Designing a nanobody against a molybdopterin synthase subunit

The target is the sulfur carrier subunit of molybdopterin synthase from Hoyosella rhizosphaerae. The site spans a helix, neighboring strands and nearby loops.

Target sequence: MRLVDDVTVTVRFFAAACRAAGAAEELVTVSEGTLLGELVDSLSVRSDELSRVLSRCQFLVDEEAVSNHDVVLRPGCTVDALPPFAGG

Starting nanobody: QVQLVESGGGLVQAGGSLRLSCAASGSTEIPLLVGWYRQAPGKQRELVATILLDTDPRYADSVKGRFTISRDNAKNTVYLQMNSLKPEDTAVYYCRHGYLDGNTLTAYWGQGTQVTVSS

In silico complex, binder last:
């Protein structure tokens, strides 16, 4: 049995990322097992500006910094996009 | 619904080459993301190569200059050309496709193909 369930993640965009995304927060639907890097890639196709800003961001998953974008996103997790020198 | 079938794995001597293929069935849509991952025994699965839409491919540092990912959208197939293989490339290689429908991203794994590089 192959069951691929959708999960919801919250993406929060800070500073330049918020301006580029046009929102401070979004709910994004992904399939169970989706990787952080895949989520970031899907957001990057929205516009060149968002792509450029996201390429420079540090990402937190549930408030923990991640250096490895191959991490699996848990259902209901929060992903924060923090541009350099975003300062809160 | 989407099924990914890898082929081309096997045993090869160090310095040799292999070409992996990943054919997708169950959808006529072109994936947003395509990629290859690998997992060696006792290690975490790691990204090897990926393509986002028509952008330039991205590679893990350990394979740059030796591996080339490509896609043939007409055949709904993704390839990994692996040259100058080393024993440390020994792993199960997994194909990965991600599809975007509106704001929903759905991603699939293949079942994996073994690559073994002997010294």
């Amino acid at each position: 049995m192959r069951l691929v369930d959708d999960v919801t993640v919250t993406v929060r965009f800070f500073a330049a990322a918020c301006r580029a995304a046009g929102a401070a927060e979004e709910l994004v639907t992904v399939s169970e097992g989706t990787l952080l890097g895949e989520l970031v890639d899907s957001l990057s196709v929205r516009s060149d500006e968002l792509s450029r800003v996201l390429s420079r961001c540090q990402f937190l998953v549930d408030e923990e910094a991640v250096s490895n974008h191959d991490v699996v996103l848990r259902p209901g997790c929060t992903v924060d996009a923090l541009p350099p020198f975003a300062g809160g | 619904q989407v099924q990914l079938v890898e082929s081309g794995g096997g045993l090869v001597q160090a310095g040799g080459s292999l070409r992996l293929s990943c054919a997708a069935s169950g959808s006529t849509e072109i994936p947003l993301l395509v990629g290859w991952y690998r997992q060696a025994p006792g290690k975490q699965r790691e990204l090897v190569a990926t393509i986002l839409l028509d952008t330039d491919p991205r590679y893990a540092d350990s394979v740059k200059g030796r591996f080339t990912i490509s896609r043939d959208n007409a055949k709904n197939t993704v390839y990994l050309q692996m040259n100058s293989l080393k024993p440390e490339d020994t792993a199960v290689y997994y194909c990965r496709h991600g599809y975007l429908d509106g704001n929903t991203l759905t991603a699939y794994w293949g079942q994996g193909t073994q690559v073994t590089v002997s010294s």

All structures are computed, and every verdict on binding is a prediction from the modeled interface, not a measurement. Numbering is sequential along each chain, not by antibody convention.

The target's helix presents Glu38, Asp41, Ser42, Val45 and Arg46, while a strand presents Thr29 and Ser31. Each mutant is built on and compared with the template, the best design so far. Swapped residues always belong to the binder, and the partners they touch to the target.

1. What follows from changing leucine 53 to valine and alanine 107 to threonine? Leu53 rests against Val45, and the Ala107 backbone hydrogen-bonds to Ser31. Result: The mutant scores far below the template, with no reliable pose. A branched side chain may crowd the backbone bond at 107, though neither swap is tested alone.

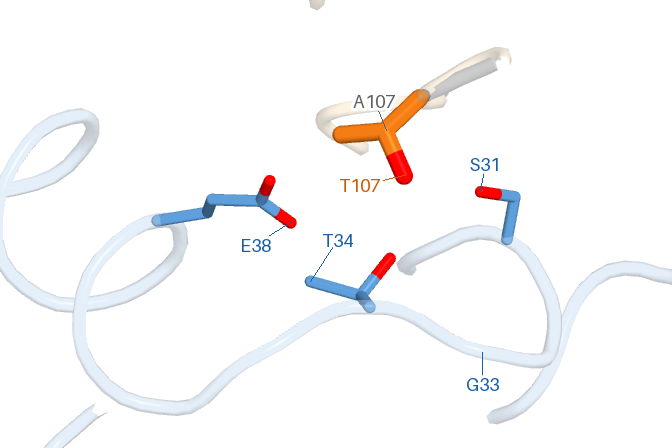
Alanine 107 to threonine, overlaid on the template's pose, with the old side chain gray, the new one orange, and target Ser31, Gly33, Thr34 and Glu38 blue. Each close-up shows one of several predicted models, with close polar atoms joined by dashes; the text counts only contacts that most of the models share.

2. Arg58 forms a salt bridge with Asp41, and Ala107 bonds to Ser31. How do arginine 58 to asparagine and alanine 107 to lysine fare? Result: Predicted binding is greatly reduced, and the binder's placement is uncertain. Neutral asparagine cannot keep the salt bridge, and lysine may be too long for its spot.

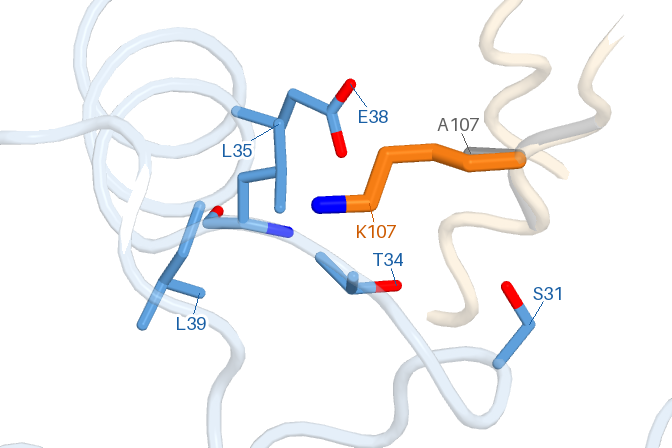
Alanine 107 to lysine, overlaid on the template's pose, near target Ser31, Thr34 and Glu38.

3. What about arginine 96 to tyrosine with leucine 105 to tyrosine? In CDR3, Arg96 pairs with Glu38 and hydrogen-bonds to the Gly33 backbone. Leu105 makes backbone-to-backbone bonds with Thr29 and Ser31 while leaning on Glu38 and Ser42. Result: The pair badly underperforms in silico and yields no trustworthy pose. Losing the positive charge beside Glu38 is a plausible cause.

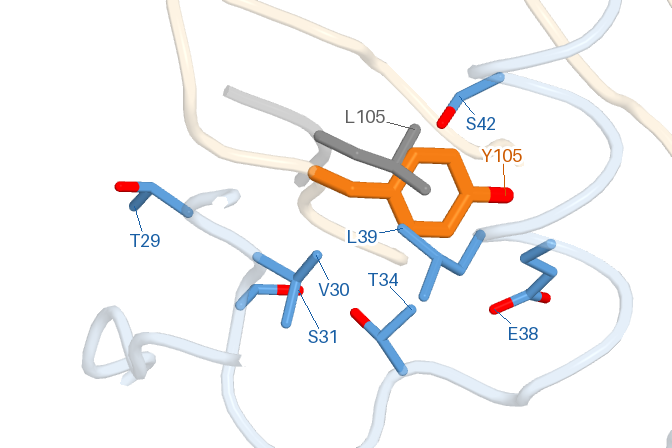
Leucine 105 to tyrosine, overlaid on the template's pose, among target Thr29, Ser31, Glu38 and Ser42.

4. Asn103 grazes Val28, Thr29 and Arg46, while Leu105 spans the target's strand and helix. What comes of asparagine 103 to methionine and leucine 105 to threonine? Result: These swaps are expected to reduce affinity sharply. No dependable pose emerges, perhaps because small, polar threonine underfills the space at 105.

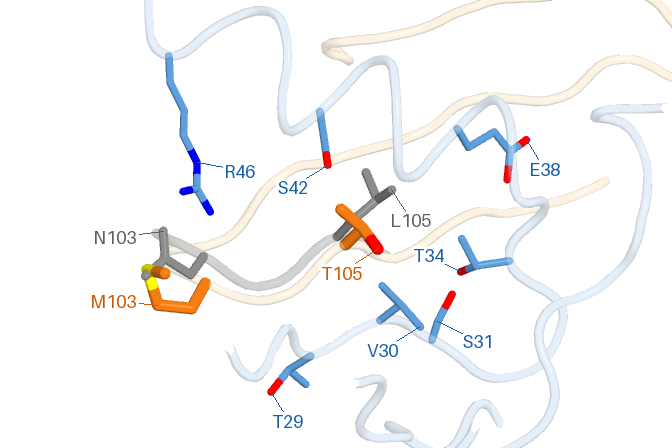
Leucine 105 to threonine and asparagine 103 to methionine, overlaid on the template's pose, near target Thr29, Glu38 and Arg46.

5. How does the binder take leucine 53 to glutamine and alanine 107 to arginine, at its contacts with Val45 and Ser31? Result: It scores far below the template and cannot be placed with confidence. Bulk at 107 is again a suspect, although the other swap clouds that reading.

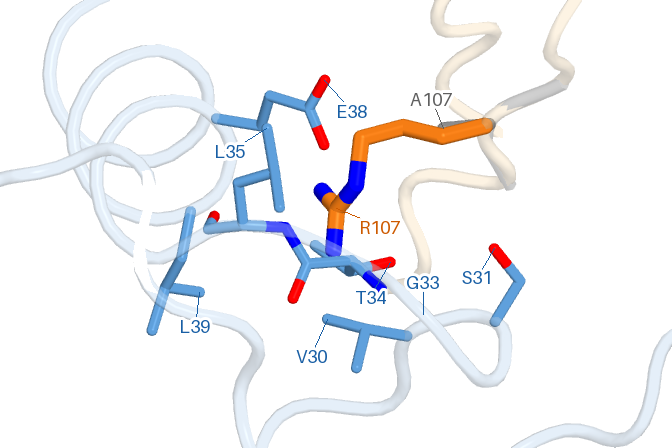
Alanine 107 to arginine, overlaid on the template's pose, near target Ser31, Thr34 and Glu38.

6. Leu100 only brushes Ser42 and Val45, and Asn103 lightly meets Val28, Thr29 and Arg46. What do leucine 100 to tyrosine and asparagine 103 to glutamine do? Result: Predicted binding is steeply reduced, leaving no credible pose. Such faint original contacts do not explain the loss.

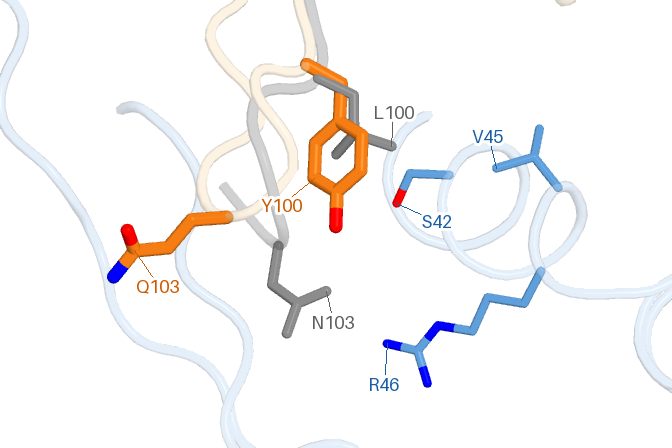
Leucine 100 to tyrosine and asparagine 103 to glutamine, with target Ser42, Val45 and Arg46.

7. What happens with proline 57 to threonine and arginine 58 to lysine? In CDR2, Pro57 has no lasting target contact, and Arg58 pairs with Asp41. Result: Predicted binding is improved, and this mutant becomes the template. Lys58 keeps the salt bridge, Thr57 finds no steady partner, and binder Leu33 loses its contact with Asp41. Lysine may fit better, or removing proline may relax the backbone.

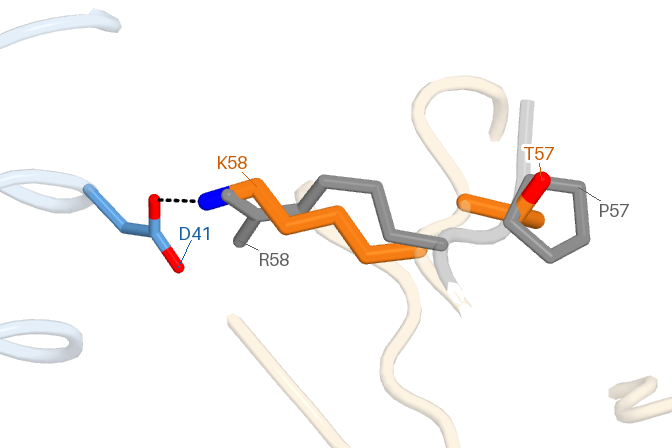
Arginine 58 to lysine and proline 57 to threonine, with target Asp41.

8. Thr28 in CDR1 has no steady partner, and Leu53 lies against Val45. What is the effect of threonine 28 to serine and leucine 53 to serine? Result: The mutant outperforms the template in silico, and both swaps carry forward. Ser28 remains unengaged and Ser53 scarcely reaches Val45, so the contacts leave the gain unexplained.

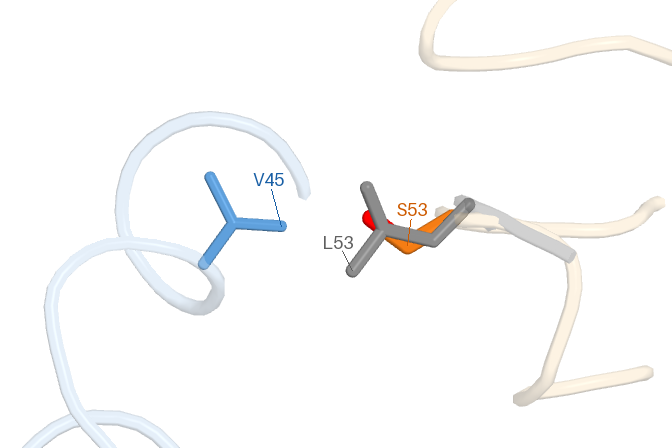
Leucine 53 to serine, beside target Val45.

9. What of leucine 32 to arginine and leucine 52 to glycine? Both leucines cover Val45, with Leu32 also meeting Ser42 and Leu52 meeting Asp41. Result: Predicted binding is greatly reduced. The pose shifts: Arg32 takes over the Asp41 salt bridge from Lys58, and Gly52 has no stable contact. Binder Leu47 loses its bond to Asp70, and contacts around target Gly33 and Leu35 rearrange. The new charge pair probably cannot make up for the lost hydrophobic cover.

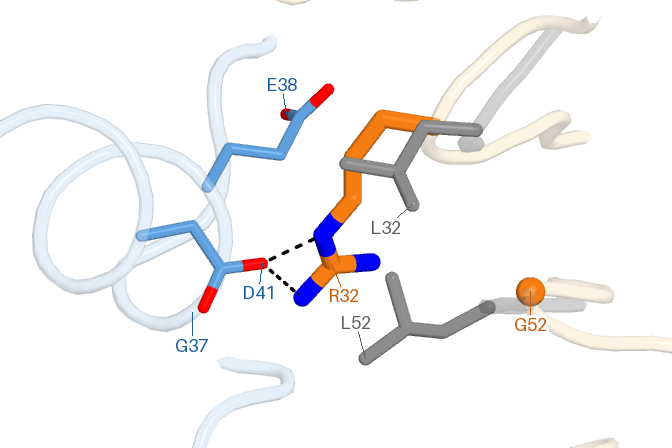
Leucine 32 to arginine and leucine 52 to glycine, with the old binder overlaid on the new pose, near target Gly37, Glu38 and Asp41.

10. Leu52 sits on Asp41 and Val45, and Asn103 now skims Glu26, Val28, Thr29 and Arg46. How do leucine 52 to phenylalanine and asparagine 103 to threonine compare? Result: They score far below the template. Phe52 adds a contact with Ser44 and Thr103 stays peripheral, but binder Leu32 loses Ser42. The larger ring may disturb neighboring packing.

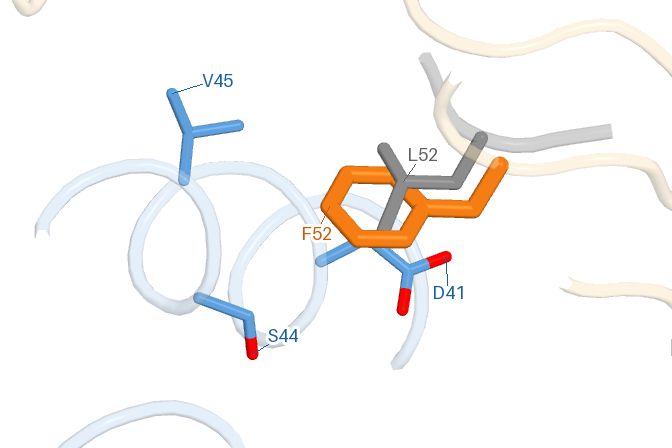
Leucine 52 to phenylalanine, with target Asp41, Ser44 and Val45.

11. What follows from leucine 33 to aspartate and alanine 107 to serine? Leu33 lies against Glu38, and Ala107 bonds to Ser31. Result: The mutant heavily underperforms in silico, with an uncertain pose. Aspartate would likely repel Glu38, so serine's share is unclear.

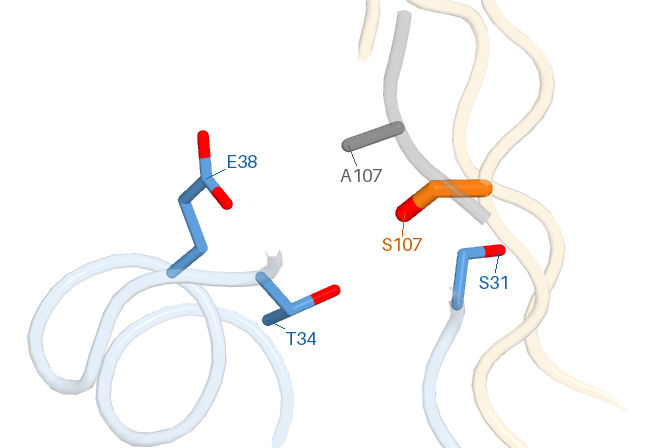
Alanine 107 to serine, near target Ser31, Thr34 and Glu38.

12. With Leu52 on Asp41 and Val45, and Asn103 at the site's rim, how do leucine 52 to aspartate and asparagine 103 to histidine fare? Result: They are expected to reduce affinity greatly, and no convincing pose is found. Aspartate probably sacrifices nonpolar packing while putting a like charge beside Asp41.

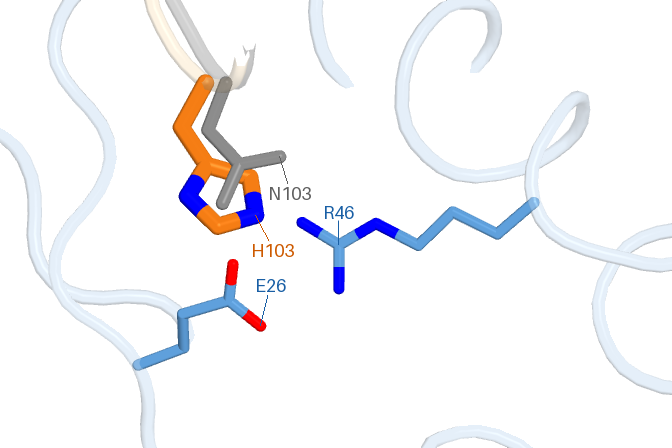
Asparagine 103 to histidine, with target Glu26 and Arg46.

13. What about leucine 105 to isoleucine and threonine 106 to glutamine? The Leu105 side chain meets Glu38 and Ser42, and Thr106 rests on Ser31. Result: This mutant scores far below the template. Ile105 keeps the backbone bonds and Ser42 but trades Glu38 for Val30, Thr34 and Leu39. Gln106 leaves Ser31 to hydrogen-bond with Asp6. Branching next to the backbone may fit poorly at 105, though either swap could be responsible.

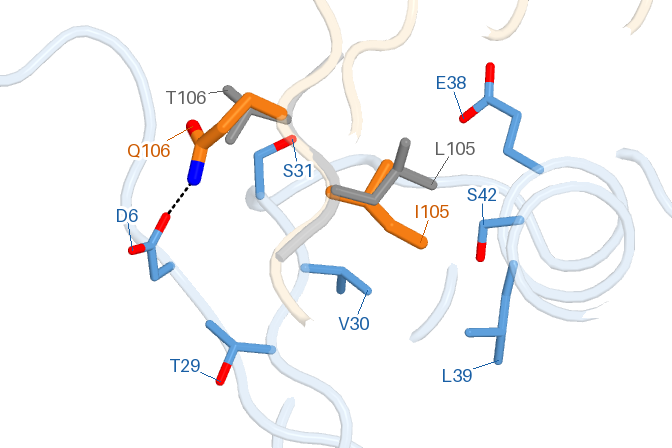
Leucine 105 to isoleucine and threonine 106 to glutamine, with target Asp6, Val30, Ser31, Leu39 and Ser42.

14. Leu33 contacts Glu38, and Asn103 grazes the target's strand and Arg46. What do leucine 33 to arginine and asparagine 103 to lysine bring? Result: Predicted binding is much reduced, without a reliable pose. Arginine might crowd binder Arg96, already paired with Glu38, and lysine might repel Arg46.

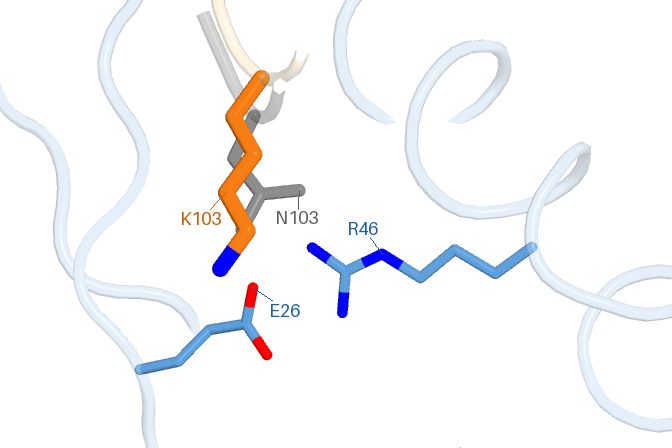
Asparagine 103 to lysine, with target Glu26 and Arg46.

15. What comes of serine 53 to asparagine and tyrosine 108 to isoleucine? Ser53 just reaches Val45, and Tyr108 leans on Val4. Result: Predicted binding is essentially unchanged, and the template stays. Asn53 settles against Val45 while Ile108 loses Val4, so the two effects may cancel.

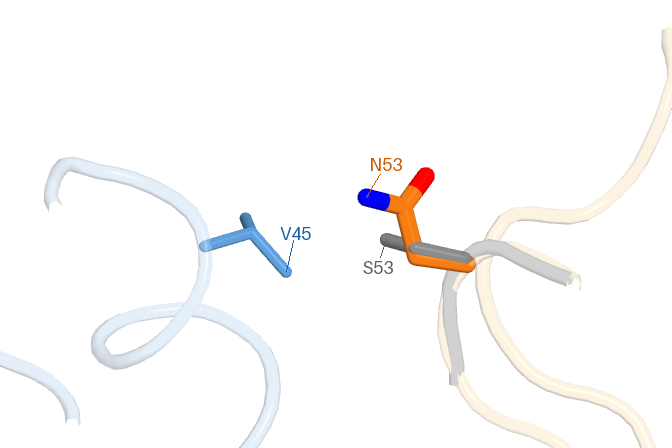
Serine 53 to asparagine, beside target Val45.

16. Thr104 touches Thr29, and Leu105 reaches from the target's strand to Glu38 and Ser42. How do threonine 104 to alanine and leucine 105 to phenylalanine perform? Result: The mutant scores far above the template and replaces it. Ala104 still touches Thr29, while Phe105 keeps leucine's bonds and contacts and adds Thr34. The flat ring plausibly fills the gap between strand and helix better, although alanine may contribute.

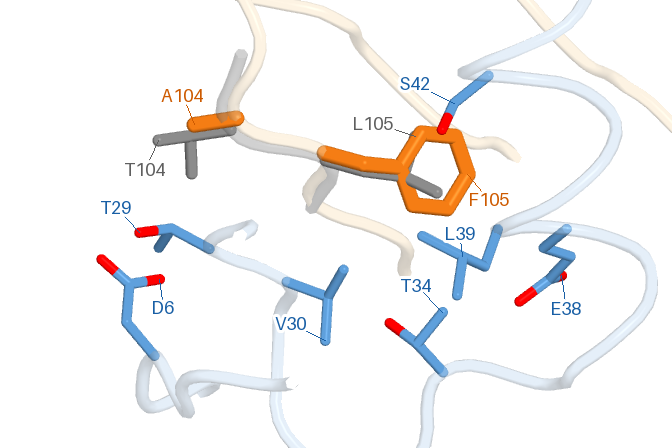
Leucine 105 to phenylalanine and threonine 104 to alanine, with target Thr29, Thr34, Glu38 and Ser42.

17. What happens with asparagine 103 to aspartate and phenylalanine 105 to tyrosine? Asn103 skims the rim, including Glu26, and Phe105 lies against Thr34, Glu38 and Ser42. Result: The mutant underperforms in silico. Tyr105 keeps those contacts and adds a hydrogen bond to Glu38, while Asp103 no longer reaches Glu26. Burying the hydroxyl may cost more than its bond returns, or Glu26 may repel aspartate.

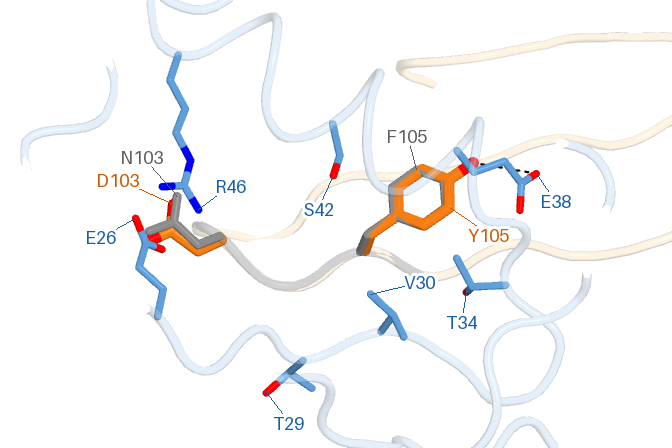
Phenylalanine 105 to tyrosine and asparagine 103 to aspartate, with target Glu26, Thr34, Glu38 and Arg46.

The best design is mutant 16, which scores far above the start and has a confidently predicted interface. It carries Ser28, Ser53, Thr57, Lys58, Ala104 and Phe105.

Final sequence: QVQLVESGGGLVQAGGSLRLSCAASGSSEIPLLVGWYRQAPGKQRELVATILSDTDTKYADSVKGRFTISRDNAKNTVYLQMNSLKPEDTAVYYCRHGYLDGNAFTAYWGQGTQVTVSS

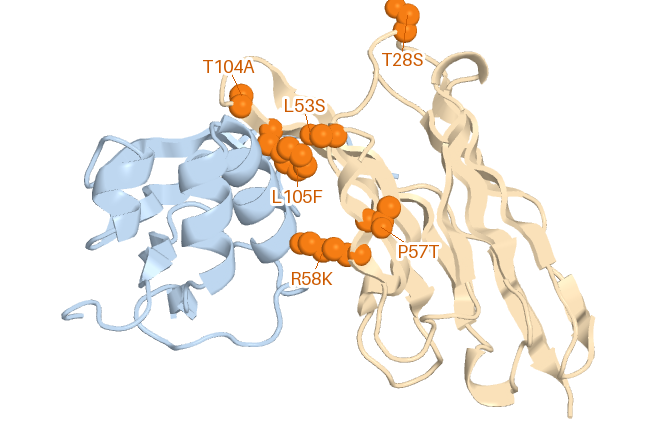
The final complex, with the target pale blue, the binder pale orange and side chains that differ from the start as orange spheres.

Against this target, the predictions favor a CDR3 whose backbone bonds to target Thr29 and Ser31, with phenylalanine at binder position 105 and alanine at 104 and 107. They favor positive charges at binder positions 96 and 58 to meet target Glu38 and Asp41, and leucines at 32, 33 and 52 to cover the helix. Framework Tyr37 and Leu47 add contacts with target Leu35 and Asp70, while binder position 53 can be small and polar.

Since the swaps came in pairs, the warnings are inferences. The predictions argue against charging or resizing those leucines, removing either salt bridge, enlarging Ala107, or placing threonine or isoleucine at 105. They also favor keeping Asn103, since every mutant that replaces it scores below its template despite its light contacts.